Student: The target is a SnoaL-like domain-containing protein, with this sequence: MVDDQVSRNLKGMDDLDFTGWNRADWDGVFAHHHTDDVLVDWKGQPPTRGVREHIDAMKAYVASVGGTPPQITSHPIAFGSGEWTCVIGEFEGGGRMVTVAKWHDGAIAEEYIWA

The starting binder is a nanobody: AVQLQASGGGFVQPGGSLRLSCAASGFDISEYSAGWFRQAPGKEREFVSYIRGADGTLTYEDSVKGRFTISRDNSKNTVYLQMNSLRAEDTATYYCAALKLGRGPLGFKIYWGQGTQVTVSS

Predicted complex (target, then binder):
Amino acid sequence: MVDDQVSRNLKGMDDLDFTGWNRADWDGVFAHHHTDDVLVDWKGQPPTRGVREHIDAMKAYVASVGGTPPQITSHPIAFGSGEWTCVIGEFEGGGRMVTVAKWHDGAIAEEYIWA
Amino acid sequence: AVQLQASGGGFVQPGGSLRLSCAASGFDISEYSAGWFRQAPGKEREFVSYIRGADGTLTYEDSVKGRFTISRDNSKNTVYLQMNSLRAEDTATYYCAALKLGRGPLGFKIYWGQGTQVTVSS
């Protein structure tokens, strides 16, 4: 039996990636799935603290790749335990990302990303 | 040490002009997409203008097109934002940023500069 908390958080991860990220809905769906003070730890650079810092970085990244987010097409691996989720995202055209997230009250409080 | 130093902010009347500078040290700015974001009090930081590192493409937020011009001087390792026809709504702290793409989607490294204040008021 999948924990109801894990199921809700995995659905949140789907909505974050397939709507928030894919449609560049930064102030709506994307922001909604993070706590205000979220920790985001991108492999290879110093972590950020705050949903606004995270969105600023995403806006800068999207600007530098031509203004359209690379599209996430699927979550072939998605599971969780307790407050945690682990998701592999596949991108259109290839490439994969691993996101490990700790959730608090239905929003991501800590996010660890390997891309 | 890697650093972006933003400067050139100040007080200006509506219709006036300012030129912001973003000097990079510790890395070659020409290898990066680089540009400017701004944040007004109580608002989110928003994109203003960028030079894309891969091909030099210039982009501007709609409200600044025709008024702001971004440029880069690689010999001085510096990005500039020429701001003309300034309006009260341009009042904000302006931050420069430099971003180098890595391999694969969402592979990147980003540096932010300290802000420089632009105040447009009569």

Where do they meet?

Tutor: Numbering each chain sequentially, the binder's framework and CDR2 lie against the target's helical stretch from Asp56 to Val65. Its CDR3 loop covers a hydrophobic patch formed by target Trp21, Trp42, Met58, Tyr61, Phe91 and Met97, and runs past a target loop at Gln45. All structures and outcomes here are computed predictions, untested by experiment.

Student: The starting binder is our baseline. The first step changes its Tyr50 to Gly, Arg52 to Tyr and Phe108 to Tyr. Tyr50 rests on target Ala63 and Ser64, Arg52 grazes target Ser64 and Gly66, and Phe108 sits against target Trp42, Met58 and Tyr61. Does this help or hurt?

Tutor: It hurts predicted binding badly, leaving no reliable placement. Glycine removes a packing ring, and Tyr108 brings a hydroxyl to a greasy surface, but the substitutions' effects cannot be separated.

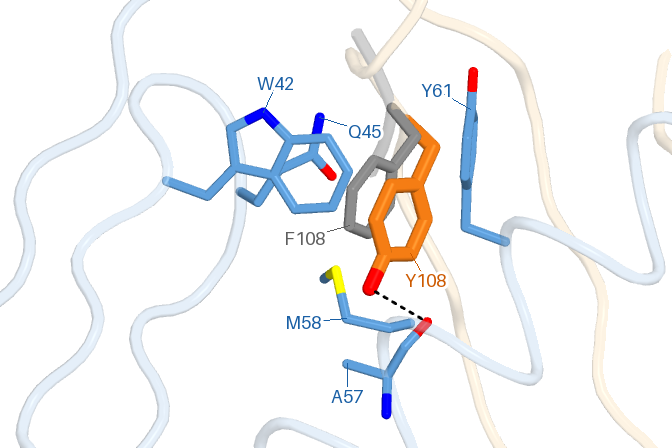
Phe108 to Tyr, with the old side chain gray, the new one orange, and target residues including Trp42, Met58 and Tyr61 blue. In every panel, a dashed line is a polar contact in that particular model; the discussion ignores those that don't recur across predictions.

Student: What happens to affinity with Phe108 to Asp alone, replacing that ring against target Trp42, Met58 and Tyr61?

Tutor: Predicted affinity falls sharply, and the binding arrangement becomes uncertain. A small, charged side chain probably cannot replace the ring's packing and is costly to bury.

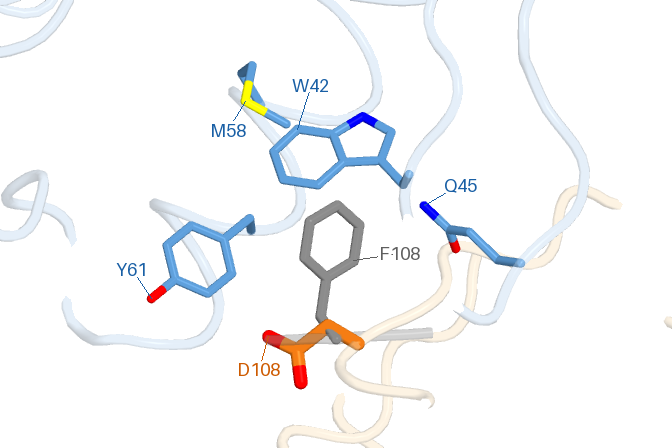
Phe108 to Asp, overlaid on the baseline pose, with target Trp42, Met58 and Tyr61.

Student: Next is binder Arg52 to Lys, where arginine grazes target Ser64 and Gly66. True or false: variant and baseline bind about equally?

Tutor: True, as modelled. Lysine keeps the charge and hydrogen bonds to the target's Ser64 backbone, apparently for little gain. The baseline stays.

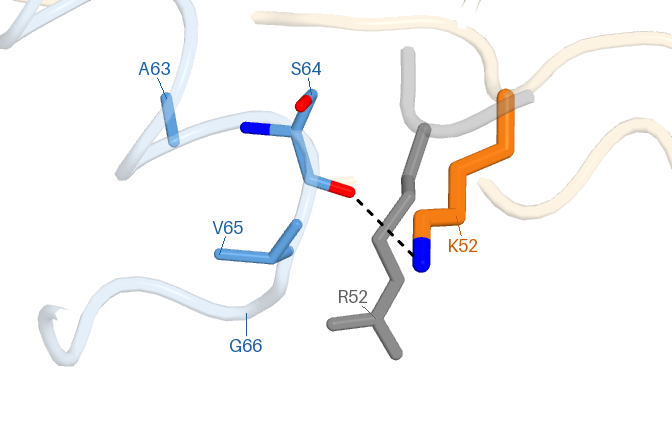
Binder Arg52 to Lys beside target Ser64 and Gly66.

Student: Binder Pro105 lies against target Phe91 and Gly95. Does Pro105 to Asp help or hurt?

Tutor: It hurts predicted binding, and no dependable contacts emerge. Proline may help shape the loop, and a charge probably suits the target's phenyl ring poorly.

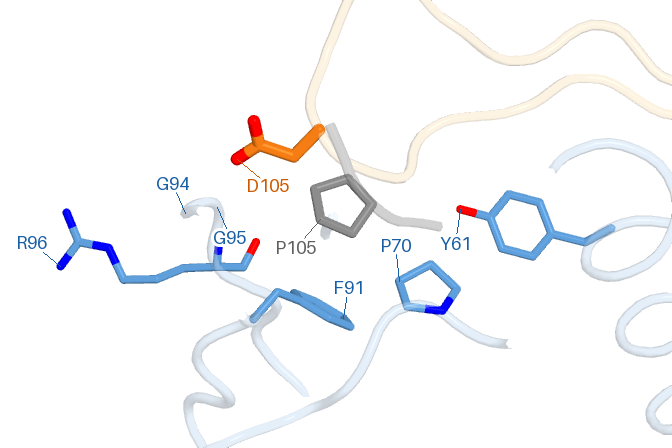
Pro105 to Asp, overlaid on the baseline pose, with target Phe91 and Gly95.

Student: Binder Leu99 touches target Ala60 and Tyr61, while binder Tyr50 and Arg52 sit by target Ser64. What happens with Tyr50 to Thr, Arg52 to Met and Leu99 to Met together?

Tutor: Computed affinity falls, with the binder's position unresolved. Losing the Tyr50 ring may loosen packing on the helix, though either methionine could also contribute.

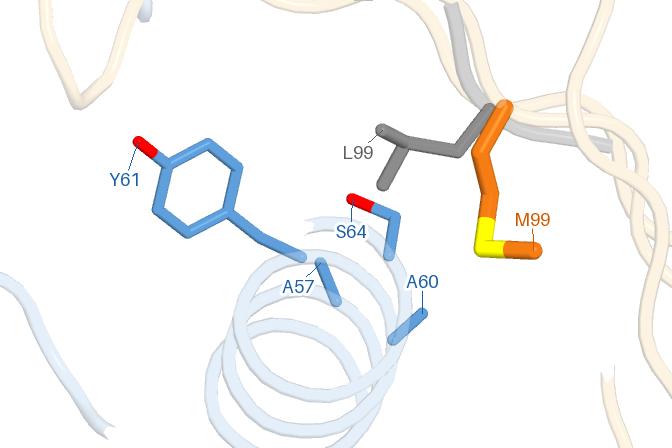
Leu99 to Met near target Ala60 and Tyr61.

Student: Binder Leu106 nestles among target Trp21, Trp42, Tyr61, Phe91 and Met97, with a backbone hydrogen bond to that tyrosine. Is it true that Leu106 to Met binds about as well as the baseline?

Tutor: Yes, in the prediction. Methionine keeps all those contacts, likely because it is similarly hydrophobic and flexible enough to fit. Leucine stays.

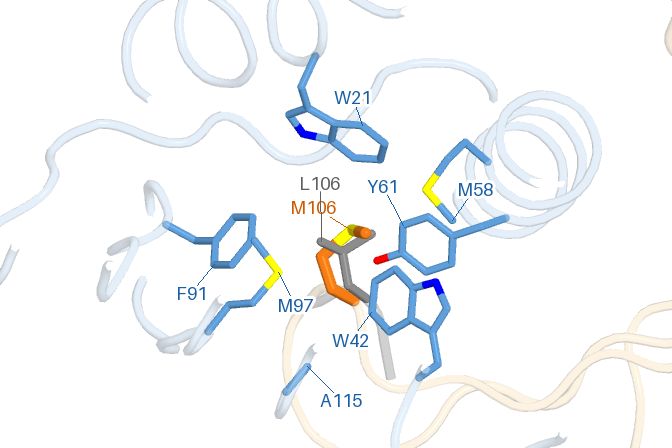
Leu106 to Met among target Trp21, Trp42, Tyr61 and Phe91.

Student: Does binder Arg52 to Phe help or hurt, given arginine's faint contact with target Ser64 and Gly66?

Tutor: Neither, as predicted, so the baseline stands. The ring settles against target Ala63, Ser64 and Gly66, but added contact at this edge seems to count for little.

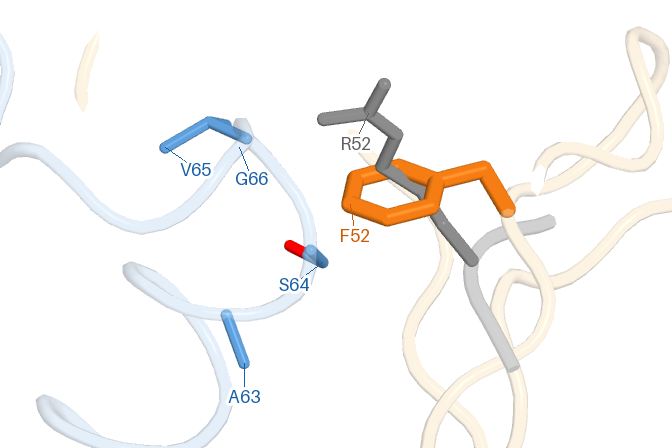
Binder Arg52 to Phe beside target Ala63, Ser64 and Gly66.

Student: Now come binder Arg52 to Gly, Leu99 to Tyr and Pro105 to Ala. The old residues sit by target Ser64, Tyr61 and Phe91, respectively. What happens to affinity?

Tutor: It is predicted to fall steeply, with no trustworthy arrangement to inspect. Tyrosine might crowd the helix and alanine might relax the loop, but no single substitution can be blamed.

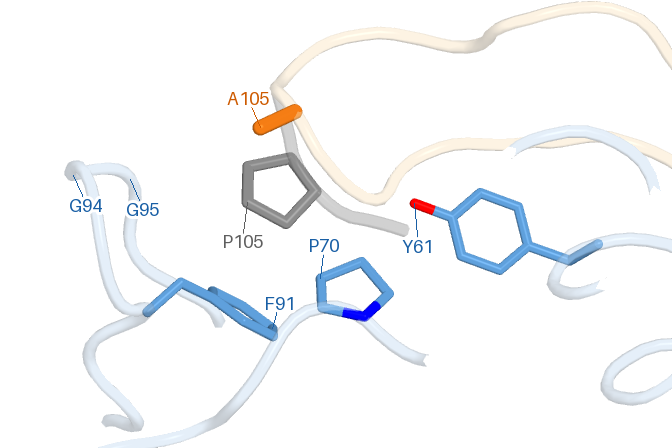
Pro105 to Ala, overlaid on the baseline pose, with target Phe91 and Gly95.

Student: Binder Lys109 only brushes target Gly44 and Gln45. True or false: Lys109 to Asn leaves binding about the same?

Tutor: True, as computed. Asparagine makes equally faint contact, suggesting the charge matters little here. The baseline keeps lysine.

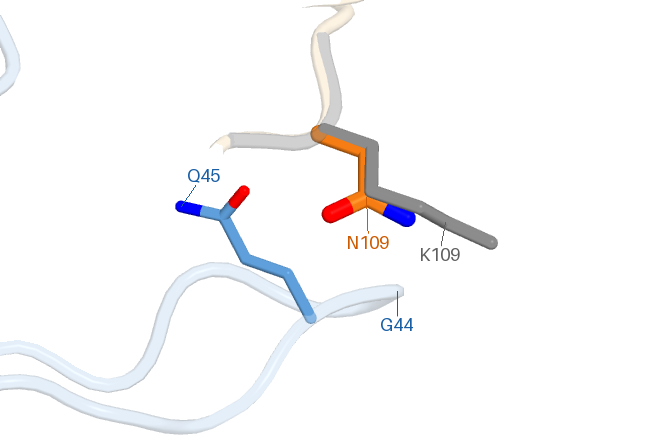
Lys109 to Asn near target Gly44 and Gln45.

Student: Back in the patch around target Trp21, Trp42 and Tyr61, does Leu106 to Ile help or hurt?

Tutor: Neither: predicted binding is similar, and leucine stays. Isoleucine loses target Trp21 and the hydrogen bond to Tyr61, but reaches target Pro70 and Ala115. Binder Glu44 also loses its salt bridge to target Arg52. The new hydrophobic contacts may offset those losses.

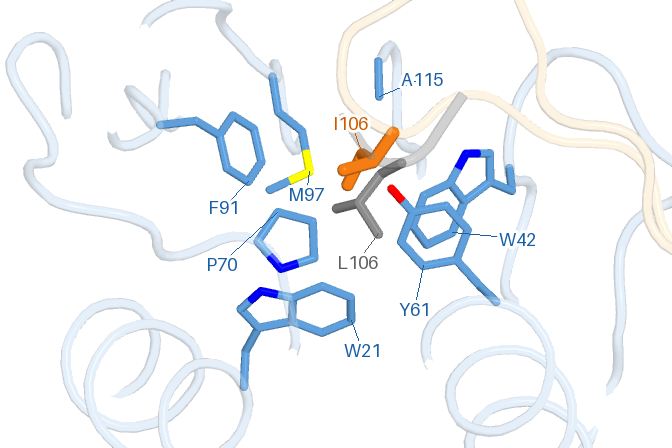
Leu106 to Ile among target Trp42, Tyr61, Pro70 and Ala115.

Student: What happens with Leu99 to Arg, where leucine rests on target Ala60 and Tyr61?

Tutor: Expected affinity drops a long way, and the binder finds no clear seat. A long, charged side chain probably fits poorly on this nonpolar part of the helix.

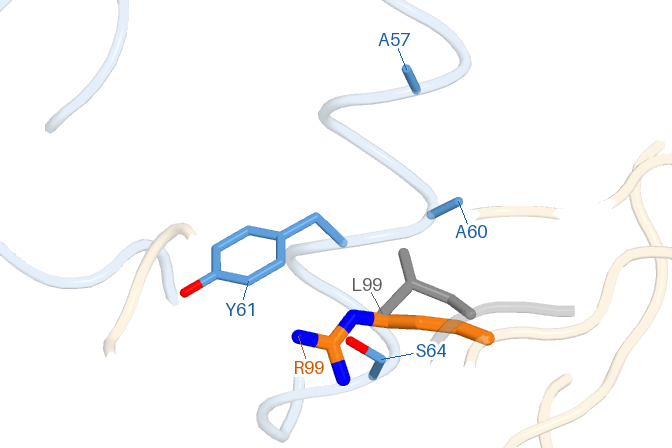
Leu99 to Arg near target Ala60 and Tyr61.

Student: Binder Gly107 skims target Tyr61 and Ala115. True or false: Gly107 to Asp binds about like the baseline?

Tutor: False. It is predicted to bind far better and becomes the baseline. Asp107 only skims target Ala115, while binder Lys109 gains packing on target Gln45 and binder Pro105 loses target Gly95. These contacts do not explain so large a gain. Replacing a flexible glycine may steady the loop.

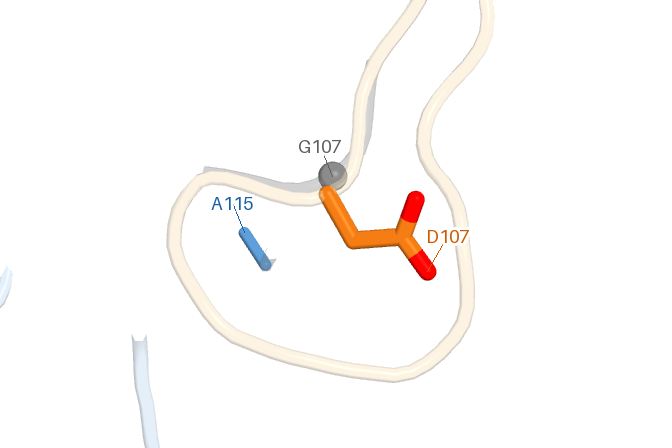
Gly107 to Asp beside target Ala115.

Student: In this baseline, binder Leu101 touches target Tyr61 and Val65, Leu106 fills the hydrophobic patch, and Phe108 adds a backbone hydrogen bond with target Gln45 to its packing. Do Leu101 to Ile, Leu106 to Gln and Phe108 to Met together help or hurt?

Tutor: They hurt predicted binding severely, leaving the contacts uncertain. Polar glutamine in the patch and the loss of the aromatic ring are plausible causes, though neither is isolated.

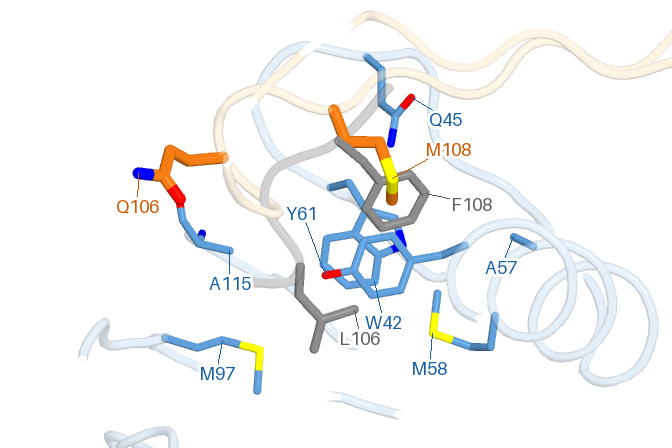
Leu106 to Gln and Phe108 to Met, overlaid on the baseline pose, with target Trp42, Met58 and Tyr61.

Student: Binder Ser33, in CDR1, has no consistent target contact. What happens with Ser33 to Asp?

Tutor: Predicted affinity rises, so Asp33 joins Asp107 in the baseline. It hydrogen bonds to target Ser64, and binder Arg52 now bonds to that serine's backbone, although binder Lys109 loses its packing on target Gln45. The longer side chain may help secure this end of the helix.

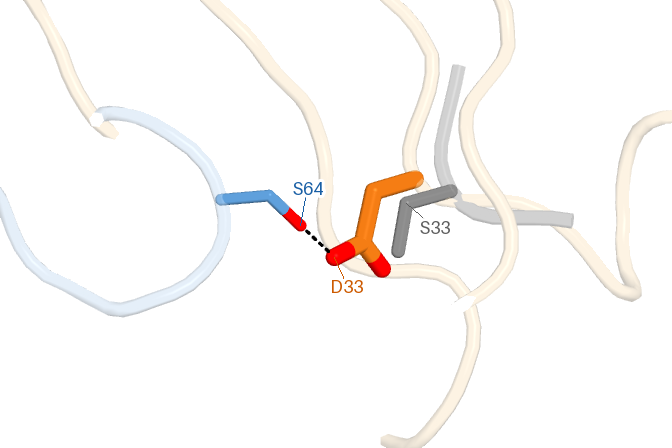
Ser33 to Asp beside target Ser64.

Student: Next are Pro105 to Leu, Lys109 to Tyr and Ile110 to His. The proline now touches target Pro70 and Phe91, the lysine brushes target Gly44 and Gln45, and the isoleucine has a backbone hydrogen bond to that glutamine. True or false: binding stays about equal?

Tutor: False, it is predicted to be far worse. Leu105 keeps proline's partners, Tyr109 leans on target Gln45, and His110 touches target Ala57 but loses the hydrogen bond. Binder Glu44 gains a salt bridge to target Lys59. The lost bond or lost proline rigidity might outweigh the added contacts.

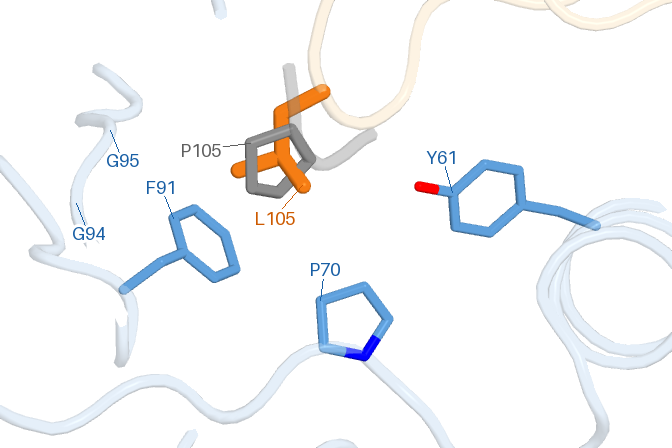
Pro105 to Leu near target Pro70 and Phe91.

Student: Binder Asp33 and Arg52 hydrogen bond to target Ser64, and binder Ile110 to target Gln45. Do Asp33 to Tyr, Arg52 to His and Ile110 to Leu help or hurt?

Tutor: They help predicted binding, and all enter the baseline. Tyr33 lies against target Ser64, His52 has no stable contact, and binder Leu99 loses a contact with that serine. Leu110 keeps the backbone bond and adds packing on target Ala57 and Ala60. Nonpolar packing may more than repay the lost hydrogen bonds, but the credit belongs to the group.

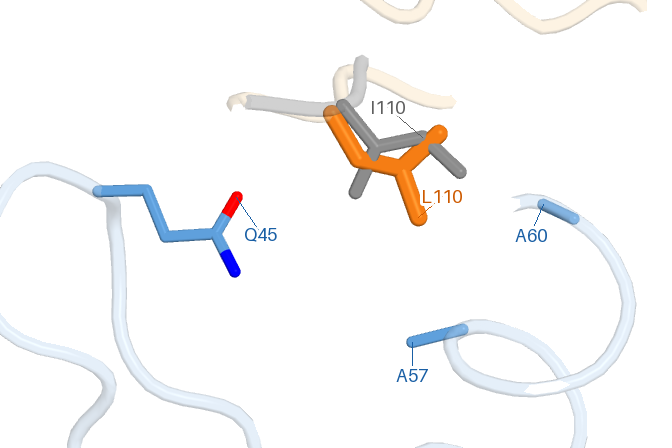
Ile110 to Leu with target Gln45, Ala57 and Ala60.

Student: What happens with Leu99 to Ile, where leucine still meets target Ala60 and Tyr61?

Tutor: Modelled affinity holds steady, and leucine stays. Isoleucine keeps target Tyr61 and trades Ala60 for Ser64, which binder Leu101 also reaches. Matching size and hydrophobicity probably make the swap tolerable.

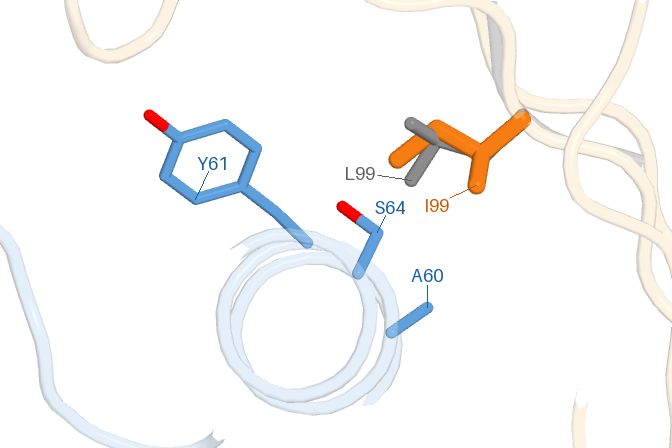
Leu99 to Ile near target Ala60, Tyr61 and Ser64.

Student: Binder Tyr111 hardly reaches target Pro46. True or false: Tyr111 to Val binds about as well as the baseline?

Tutor: True, in the prediction, so the baseline is unchanged. Valine makes no lasting target contact, suggesting the ring adds little.

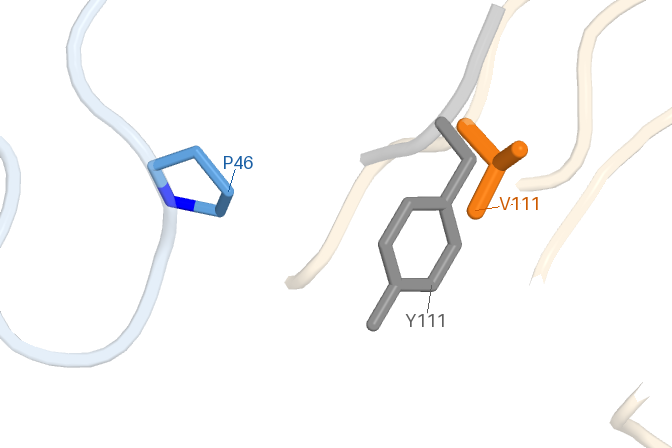
Tyr111 to Val near target Pro46.

Student: Which design is best overall?

Tutor: The one carrying Ser33 to Tyr, Arg52 to His, Gly107 to Asp and Ile110 to Leu. It is predicted to bind far better than the start, with a confidently modelled interface. Its sequence is: AVQLQASGGGFVQPGGSLRLSCAASGFDISEYYAGWFRQAPGKEREFVSYIHGADGTLTYEDSVKGRFTISRDNSKNTVYLQMNSLRAEDTATYYCAALKLGRGPLDFKLYWGQGTQVTVSS

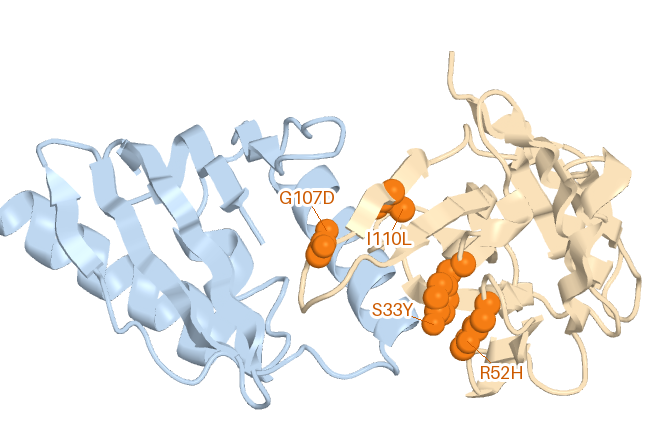
The final complex, with the target pale blue, the binder pale orange and side chains that differ from the start as orange spheres.

Student: What does this target want from a binder?

Tutor: The predictions favor hydrophobic CDR3 side chains around target Trp42 and Tyr61: phenylalanine at binder position 108, leucine, methionine or isoleucine at 106, and leucine or isoleucine at 99, supported by Leu101 and Pro105. Binder Phe37, Phe47, Tyr50 and Trp112 cover the helix, and binder Glu44 and Arg45 pair with target Arg52 and Asp56, though none of these is varied alone.

They strongly favor aspartate over glycine at binder position 107. They also favor a side chain at 33 that reaches target Ser64 and, as part of a group, leucine at 110 with its backbone bond to target Gln45 intact. Binder positions 52, 109 and 111 tolerate the single substitutions tried. The things to avoid, on these predictions, are charge at 99, 105 or 108, and combinations that strip away aromatic packing or bring polar groups into the hydrophobic patch.